A protein surface that mixes aromatic and aliphatic side chains with charged ones poses a double problem: a binder must cover the oily patches closely without stranding polar groups away from water. Here that surface, largely helical, belongs to a bacterial DNA-binding transcriptional regulator of the ArsR family.

Target sequence: MVTQQQSGAVFAAIADPTRRAILDLLRRQELRAGDLARHFPVSRPAIARHIGVLRRAGLLHERRQAQARLYSLDAAALASVDRWLAPYRLFWSARLSDLKRAIEADIDLSS

The starting design is an 88-residue minibinder that meets the target mainly through two helices: NNGGGGDANLSPEEKAAKRARYRKIATAEADKLQAQALAALKKTYDAKIAKSSSKKSKKELRQEMKDVAVVIKWEVSPDLQDVLAVIN

Predicted complex (target, then binder):
Amino acid sequence: MVTQQQSGAVFAAIADPTRRAILDLLRRQELRAGDLARHFPVSRPAIARHIGVLRRAGLLHERRQAQARLYSLDAAALASVDRWLAPYRLFWSARLSDLKRAIEADIDLSS
Amino acid sequence: NNGGGGDANLSPEEKAAKRARYRKIATAEADKLQAQALAALKKTYDAKIAKSSSKKSKKELRQEMKDVAVVIKWEVSPDLQDVLAVIN
């Protein structure tokens, strides 16, 4: 279960578009910081800072292999955040879905 | 009218105006629902802050609330865009 301190750090971490893209890449494979840096138009120190933020938020595992540090996702931490956020999503998710359905019924989409 | 023929007799200009009205309605509804979610968030954190025994804990809780608020705003946007995509 995500603690109160951990949830705040995770929310700050996932709000940033670059950090979300880093997480998406790590969903597919383990990568080194240098490998991550090649995918983004940002400096190597900027990638290192993003990794630090994600690691402090508990969203990454770090594994040593020979001389390299490999980073991967902590999927359980992300799932805990989703459960924590779920009560707030109830305010808009179903209501906007219902509105979408009502509009679809009133607009002629076939022509 | 729910039958899918609600605007069958409308001119192209009337259909465009109807769609423009729906975009305004959807945007306003999303803003309202976001504000309700943020108000619920504030109520939860005000209670946590009131129970906290230190200035440091209170500061950390206020920062956490701000971070969660950013994520809530960020998550409402794609749900609104799903509605707008139907209209466009």
């Amino acid at each position: 279960m995500v603690t109160q301190q951990q949830s705040g750090a995770v929310f700050a971490a996932i709000a940033d578009p670059t950090r979300r893209a880093i997480l998406d890449l790590l969903r597919r494979q383990e990568l080194r910081a240098g490998d991550l840096a090649r995918h983004f138009p940002v400096s190597r120190p900027a990638i290192a800072r993003h990794i630090g933020v994600l690691r402090r938020a508990g969203l990454l595992h770090e594994r040593r292999q020979a001389q390299a540090r490999l980073y991967s996702l902590d999927a359980a931490a992300l799932a805990s955040v989703d459960r924590w956020l779920a009560p707030y999503r109830l305010f808009w998710s179903a209501r906007l879905s219902d509105l979408k359905r009502a509009i679809e019924a009133d607009i002629d989409l076939s022509s | 009218n729910n039958g899918g023929g609600g605007d069958a007799n409308l001119s192209p200009e009337e259909k465009a105006a109807k769609r423009a009205r729906y975009r305004k309605i959807a945007t306003a509804e999303a803003d309202k629902l976001q504000a309700q979610a943020l108000a619920a968030l504030k109520k939860t954190y005000d209670a946590k802050i009131a129970k906290s025994s230190s200035k440091k804990s209170k500061k950390e809780l206020r920062q956490e609330m701000k971070d969660v608020a950013v994520v809530i705003k960020w998550e409402v946007s794609p749900d609104l865009q799903d509605v707008l995509a139907v209209i466009n």

Every structure, gain, loss and neutral effect described here is a computational estimate, not a measurement. Each step mutates the best binder so far, called the parent sequence.

Should we change asparagine 2 to tyrosine, arginine 19 to methionine and leucine 80 to methionine, predicted recognition of the target stays about the same. Binder positions 19 and 7 lose hold of target Ile107, while Tyr2 finds no partner and Met80 only grazes the target. The lost contacts appear dispensable, and the parent sequence stands.

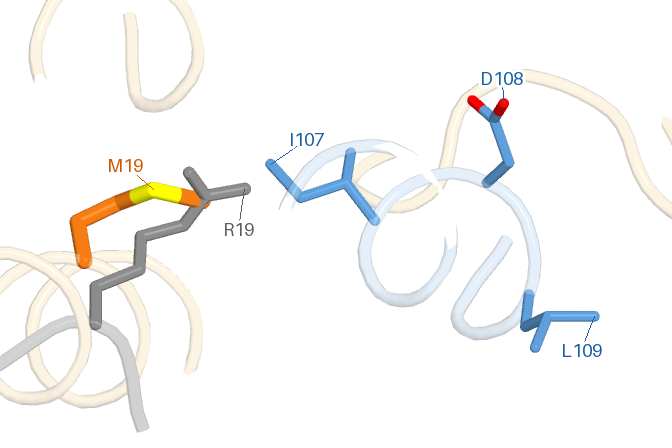
Arginine 19 to methionine near target Ile107, Asp108 and Leu109, with the old side chain gray, the new one orange and target residues blue. The close-ups each come from a single predicted structure, whose polar contacts are dashed; some don't hold up in repeat predictions, and the text doesn't count them.

Once we change glutamate 29 to aspartate, glutamate 60 to aspartate and glutamate 64 to arginine, the modelled interaction is essentially preserved. Binder Asp29 still touches target Leu99, and position 60 remains unengaged. Arg64 gives up a hydrogen bond to target Ser7, apparently at little cost. None is kept.

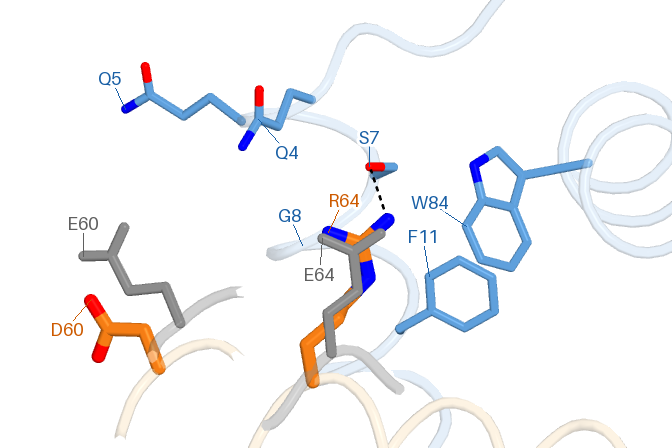
Glutamate 64 to arginine and glutamate 60 to aspartate, with target Ser7, Gly8 and Phe11.

Consider leucine 61 to isoleucine with isoleucine 72 to methionine. The pair leaves predicted binding much as it was. Position 61 makes no lasting contact. The flexible Met72, in the second helix, retains target Tyr88 and Trp92 and also reaches Leu85, but the extra contact earns it no place in the parent sequence.

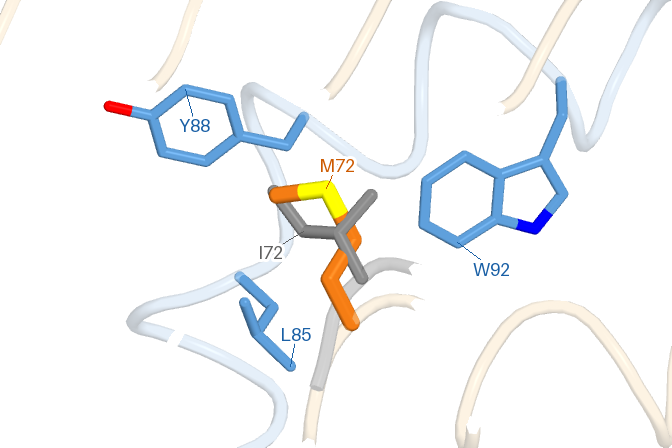
Isoleucine 72 to methionine beside target Leu85, Tyr88 and Trp92.

Lysine 18 to phenylalanine, arginine 19 to leucine and alanine 40 to glutamate together bring a large predicted loss. Binder Phe18 cannot form the lysine's salt bridge or hydrogen bond with target Asp106, and Glu40 brings a charge against target Tyr88 while losing Phe91. Either could be responsible; position 19 disengages, but did so harmlessly before.

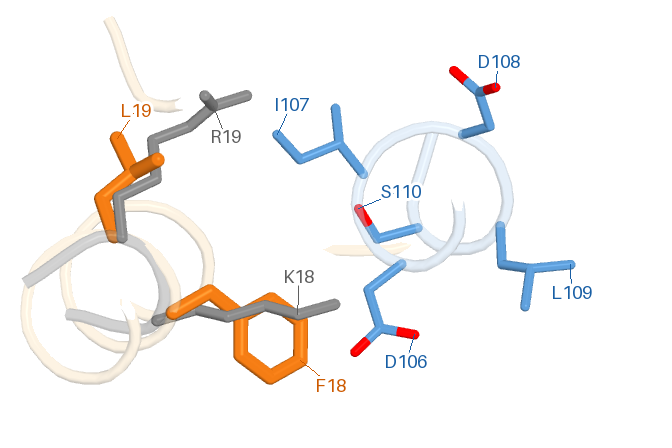
Lysine 18 to phenylalanine and arginine 19 to leucine, with target Asp106 through Ser110.

Swap arginine 19 to isoleucine, tyrosine 45 to leucine and leucine 80 to asparagine, and the binder is predicted to be far weaker. No reliable bound arrangement emerges, so new contacts cannot be read. Removing the binder's Tyr45 ring from target Trp84 may matter, as may putting a polar amide in place of Leu80.

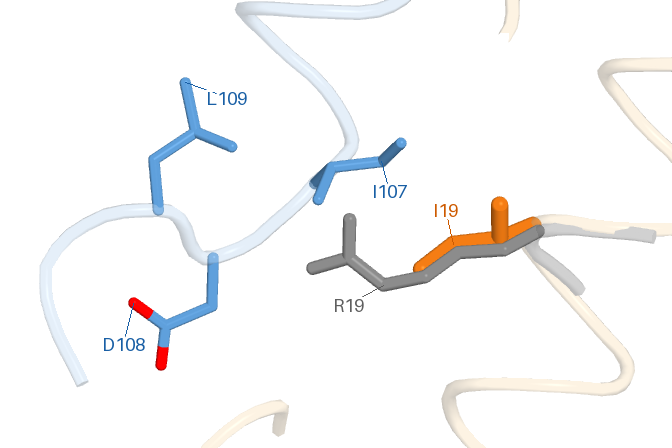
Arginine 19 to isoleucine, overlaid on the parent's pose near target Ile107, Asp108 and Leu109.

Should we change glycine 4 to histidine, alanine 37 to tyrosine and lysine 48 to arginine, predicted recognition deteriorates. Positions 4 and 48 hardly engage the target. Binder Ala37, in the first helix, lies against target Phe91 and Trp92; with tyrosine there, positions 36, 37 and 40 all lose Phe91, and Ala30 loses target Leu96. The bulky ring probably pries the helix away.

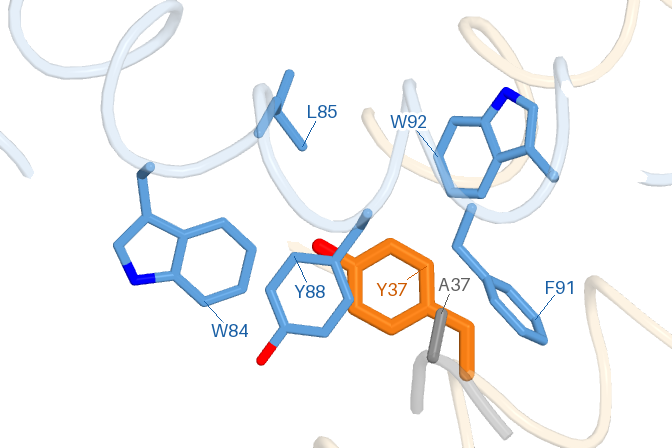
Alanine 37 to tyrosine among target Tyr88, Phe91 and Trp92.

Once we change glutamine 36 to valine and glutamate 64 to alanine, the computed interaction is about equal to that of the parent sequence, which stays. Binder Val36 still meets target Phe91, while Ala64 leaves target Ser7 and Gly8 altogether. Again that hydrogen bond seems optional.

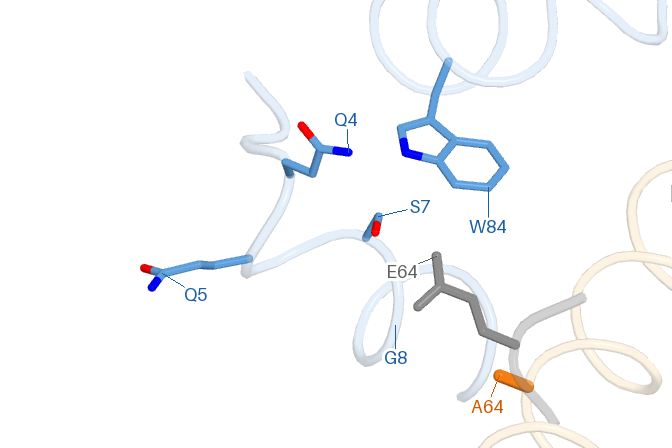
Glutamate 64 to alanine near target Gln4, Ser7 and Gly8.

Take asparagine 1 to serine, aspartate 7 to glycine and threonine 44 to aspartate. These help predicted binding, and all three enter the parent sequence. Binder Asp44 hydrogen-bonds to target Tyr88, which threonine only brushed. Gly7 sheds the loop's contacts at that position, but also removes a negative charge close to target Asp108. Both effects are plausible contributors, whereas Ser1 stays unengaged.

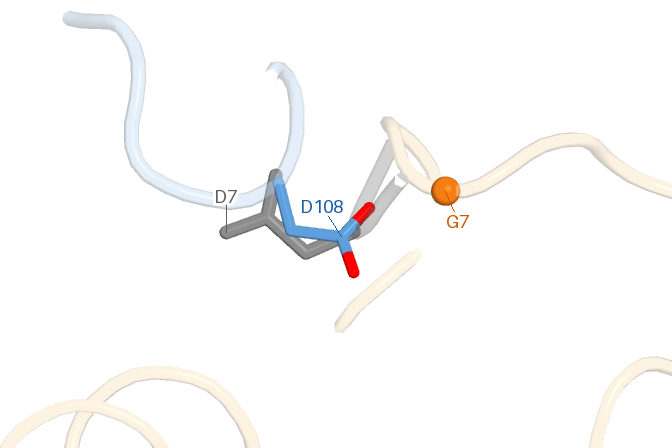
Aspartate 7 to glycine near target Asp108, with the old binder overlaid on the new pose.

For alanine 37 to tryptophan with tryptophan 74 to glutamine, the computed consequence is a large loss. Binder Gln74 keeps only target Arg20 from a broad patch. Trp37 loses target Phe91, as does Gln36, and Ala30 again parts from target Leu96. The resemblance to Tyr37 suggests crowding.

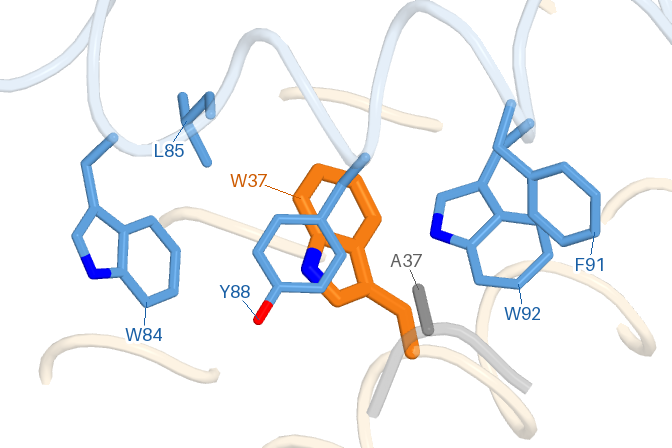
Alanine 37 to tryptophan among target Leu85, Tyr88, Phe91 and Trp92.

Swap leucine 10 to proline, glutamate 64 to lysine and valine 68 to isoleucine, and the predicted result is a weaker binder. Pro10 scarcely engages, and Lys64 abandons target Ser7. Binder Ile68 trades target Phe11 for Tyr88, while Asp67 loses target Ala12 and Ala15. Since position 64 has tolerated other residues, a shift of the second helix around the larger Ile68 is a possible cause.

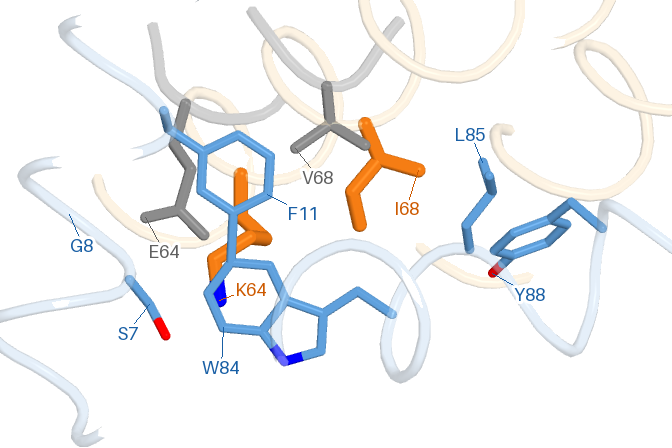
Valine 68 to isoleucine and glutamate 64 to lysine, with target Ser7, Phe11, Trp84 and Tyr88.

Should we change glycine 7 to glutamate and alanine 37 to serine, predicted recognition continues nearly unaltered, and neither is kept. Binder Glu7 restores contact with target Ile107 and Asp108. Ser37 retains target Tyr88, Phe91 and Trp92 and hydrogen-bonds to the Tyr88 backbone, suggesting that small size matters more here than strict hydrophobicity.

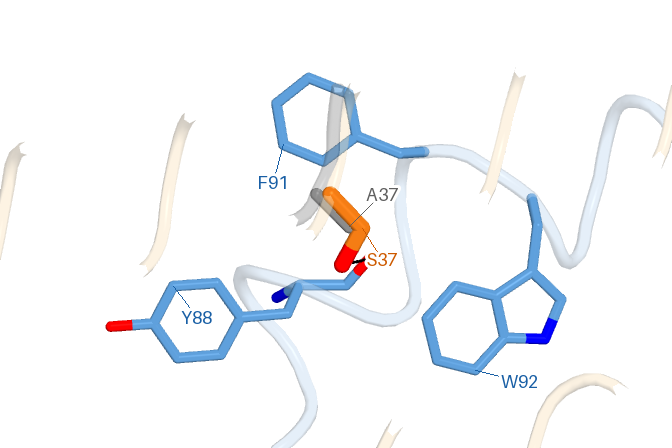
Alanine 37 to serine beside target Tyr88, Phe91 and Trp92.

Once we change alanine 40 to threonine, tyrosine 45 to leucine and isoleucine 87 to leucine, the modelled interaction is severely undermined. Binder Thr40 and Leu87 keep their partners, but Leu45 no longer reaches target Trp84. Both variants carrying Leu45 fare very poorly, which implicates the missing ring without isolating it.

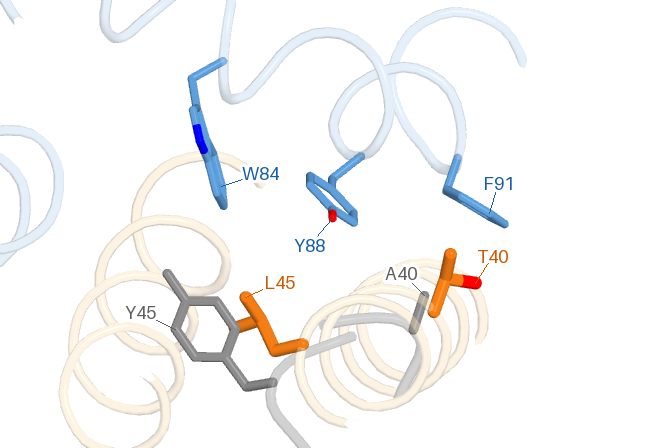
Alanine 40 to threonine and tyrosine 45 to leucine, with target Trp84, Tyr88 and Phe91.

Now consider tyrosine 22 to asparagine, aspartate 44 to glutamate and aspartate 67 to serine. These hurt predicted binding. Binder Asn22 exchanges target Ile103 and Asp106 for Leu109, the longer Glu44 misses the hydrogen bond to target Tyr88, and Ser67 keeps target Phe11 but loses Ala12 and Ala15. Any of these losses could contribute.

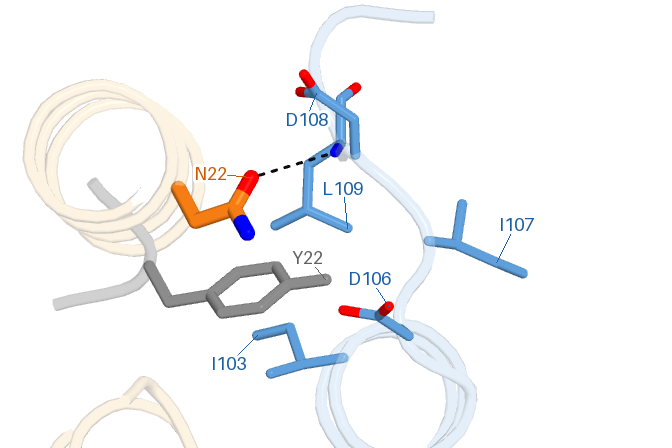
Tyrosine 22 to asparagine near target Ile103, Asp106 and Leu109.

Tryptophan 74 to histidine and proline 78 to glutamine yield a predicted gain, and both join the parent sequence. The contacts do not explain it: binder His74 retains only target Arg20, and Gln78 has no steady partner. Proline lacks a backbone amide hydrogen, so replacing it may steady the second helix. Gln74 had shrunk to the same contact, which points further to Trp37 as the cause of that earlier loss.

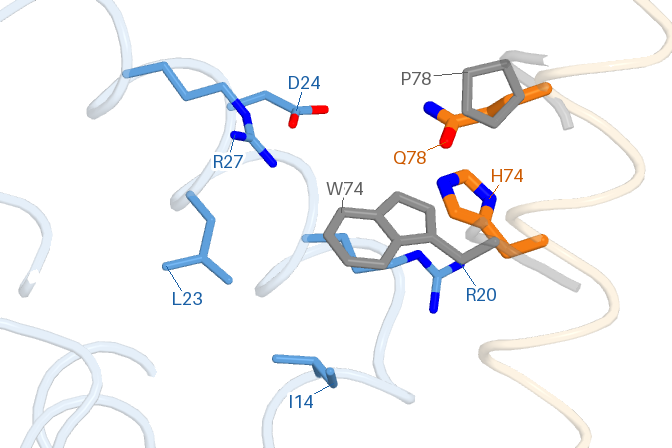
Tryptophan 74 to histidine and proline 78 to glutamine, with target Ile14, Arg20, Leu23, Asp24 and Arg27.

Swap lysine 15 to leucine, aspartate 44 to valine and aspartate 82 to glutamate, and the binder is expected to perform much like the parent sequence, which is retained. Binder Leu15 moves from target Leu109 to Ser110. Val44 forfeits the hydrogen bond to target Tyr88, while Glu82 gains a salt bridge with target Lys100. These effects may cancel, or each may be small.

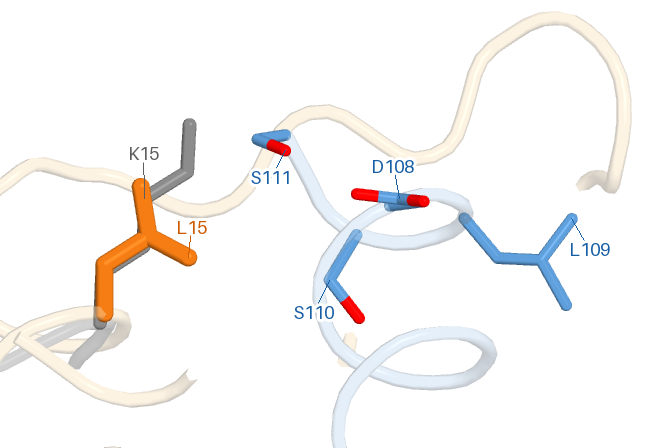
Lysine 15 to leucine near target Asp108, Leu109 and Ser110.

Should we change glutamine 36 to asparagine, alanine 37 to phenylalanine and glutamate 64 to lysine, predicted recognition deteriorates sharply. Binder Lys64 hydrogen-bonds to target Gln5 instead of Gln4 and Ser7. Positions 36, 37 and 40 lose target Phe91, Ala30 loses target Leu96, and Tyr45 loses target Trp84. A ring at position 37 once more seems to displace the first helix.

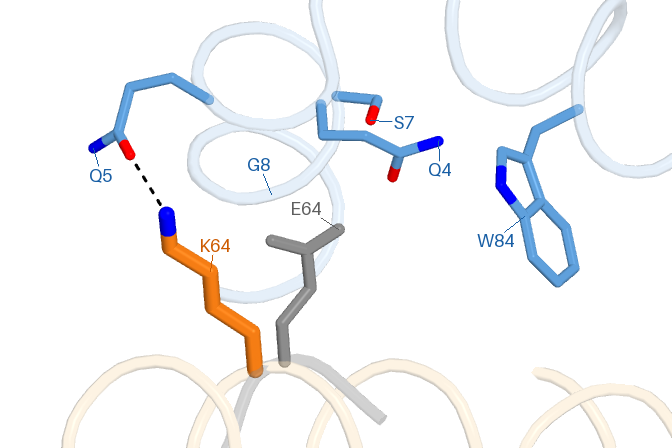
Glutamate 64 to lysine near target Gln4, Gln5 and Ser7.

The best design overall carries Ser1, Gly7, Asp44, His74 and Gln78, and is predicted to bind far better than the start: SNGGGGGANLSPEEKAAKRARYRKIATAEADKLQAQALAALKKDYDAKIAKSSSKKSKKELRQEMKDVAVVIKHEVSQDLQDVLAVIN

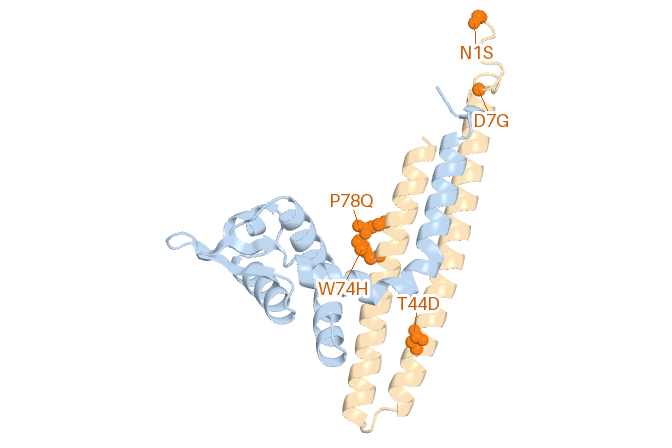
The final complex, with the target pale blue, the binder pale orange and side chains that differ from the start as orange spheres.

The predictions favor close nonpolar packing against the target's aromatic residues. Binder Leu33, Ala37, Ala40, Leu41, Ile72 and Val76 cover target Tyr88, Phe91 and Trp92, while Val68 and Val71 meet target Phe11, and Val83, Val86 and Ile87 follow the target helix from Leu96 to Glu104. Many of these were never varied, so their importance is inferred from structure.

The clearest preferences, though drawn from combined mutations, are a small side chain at binder position 37 and an aromatic ring at 45, facing target Trp84. The models also favor keeping Lys18 and Tyr22 beside target Asp106, Asp44 near target Tyr88 (though valine is tolerated in combination), and His74 together with Gln78. They disfavor rings at 37 and leucine at 45 and, more tentatively, a charge at 40 or extra bulk at 68. Added contacts alone do not ensure better predicted binding.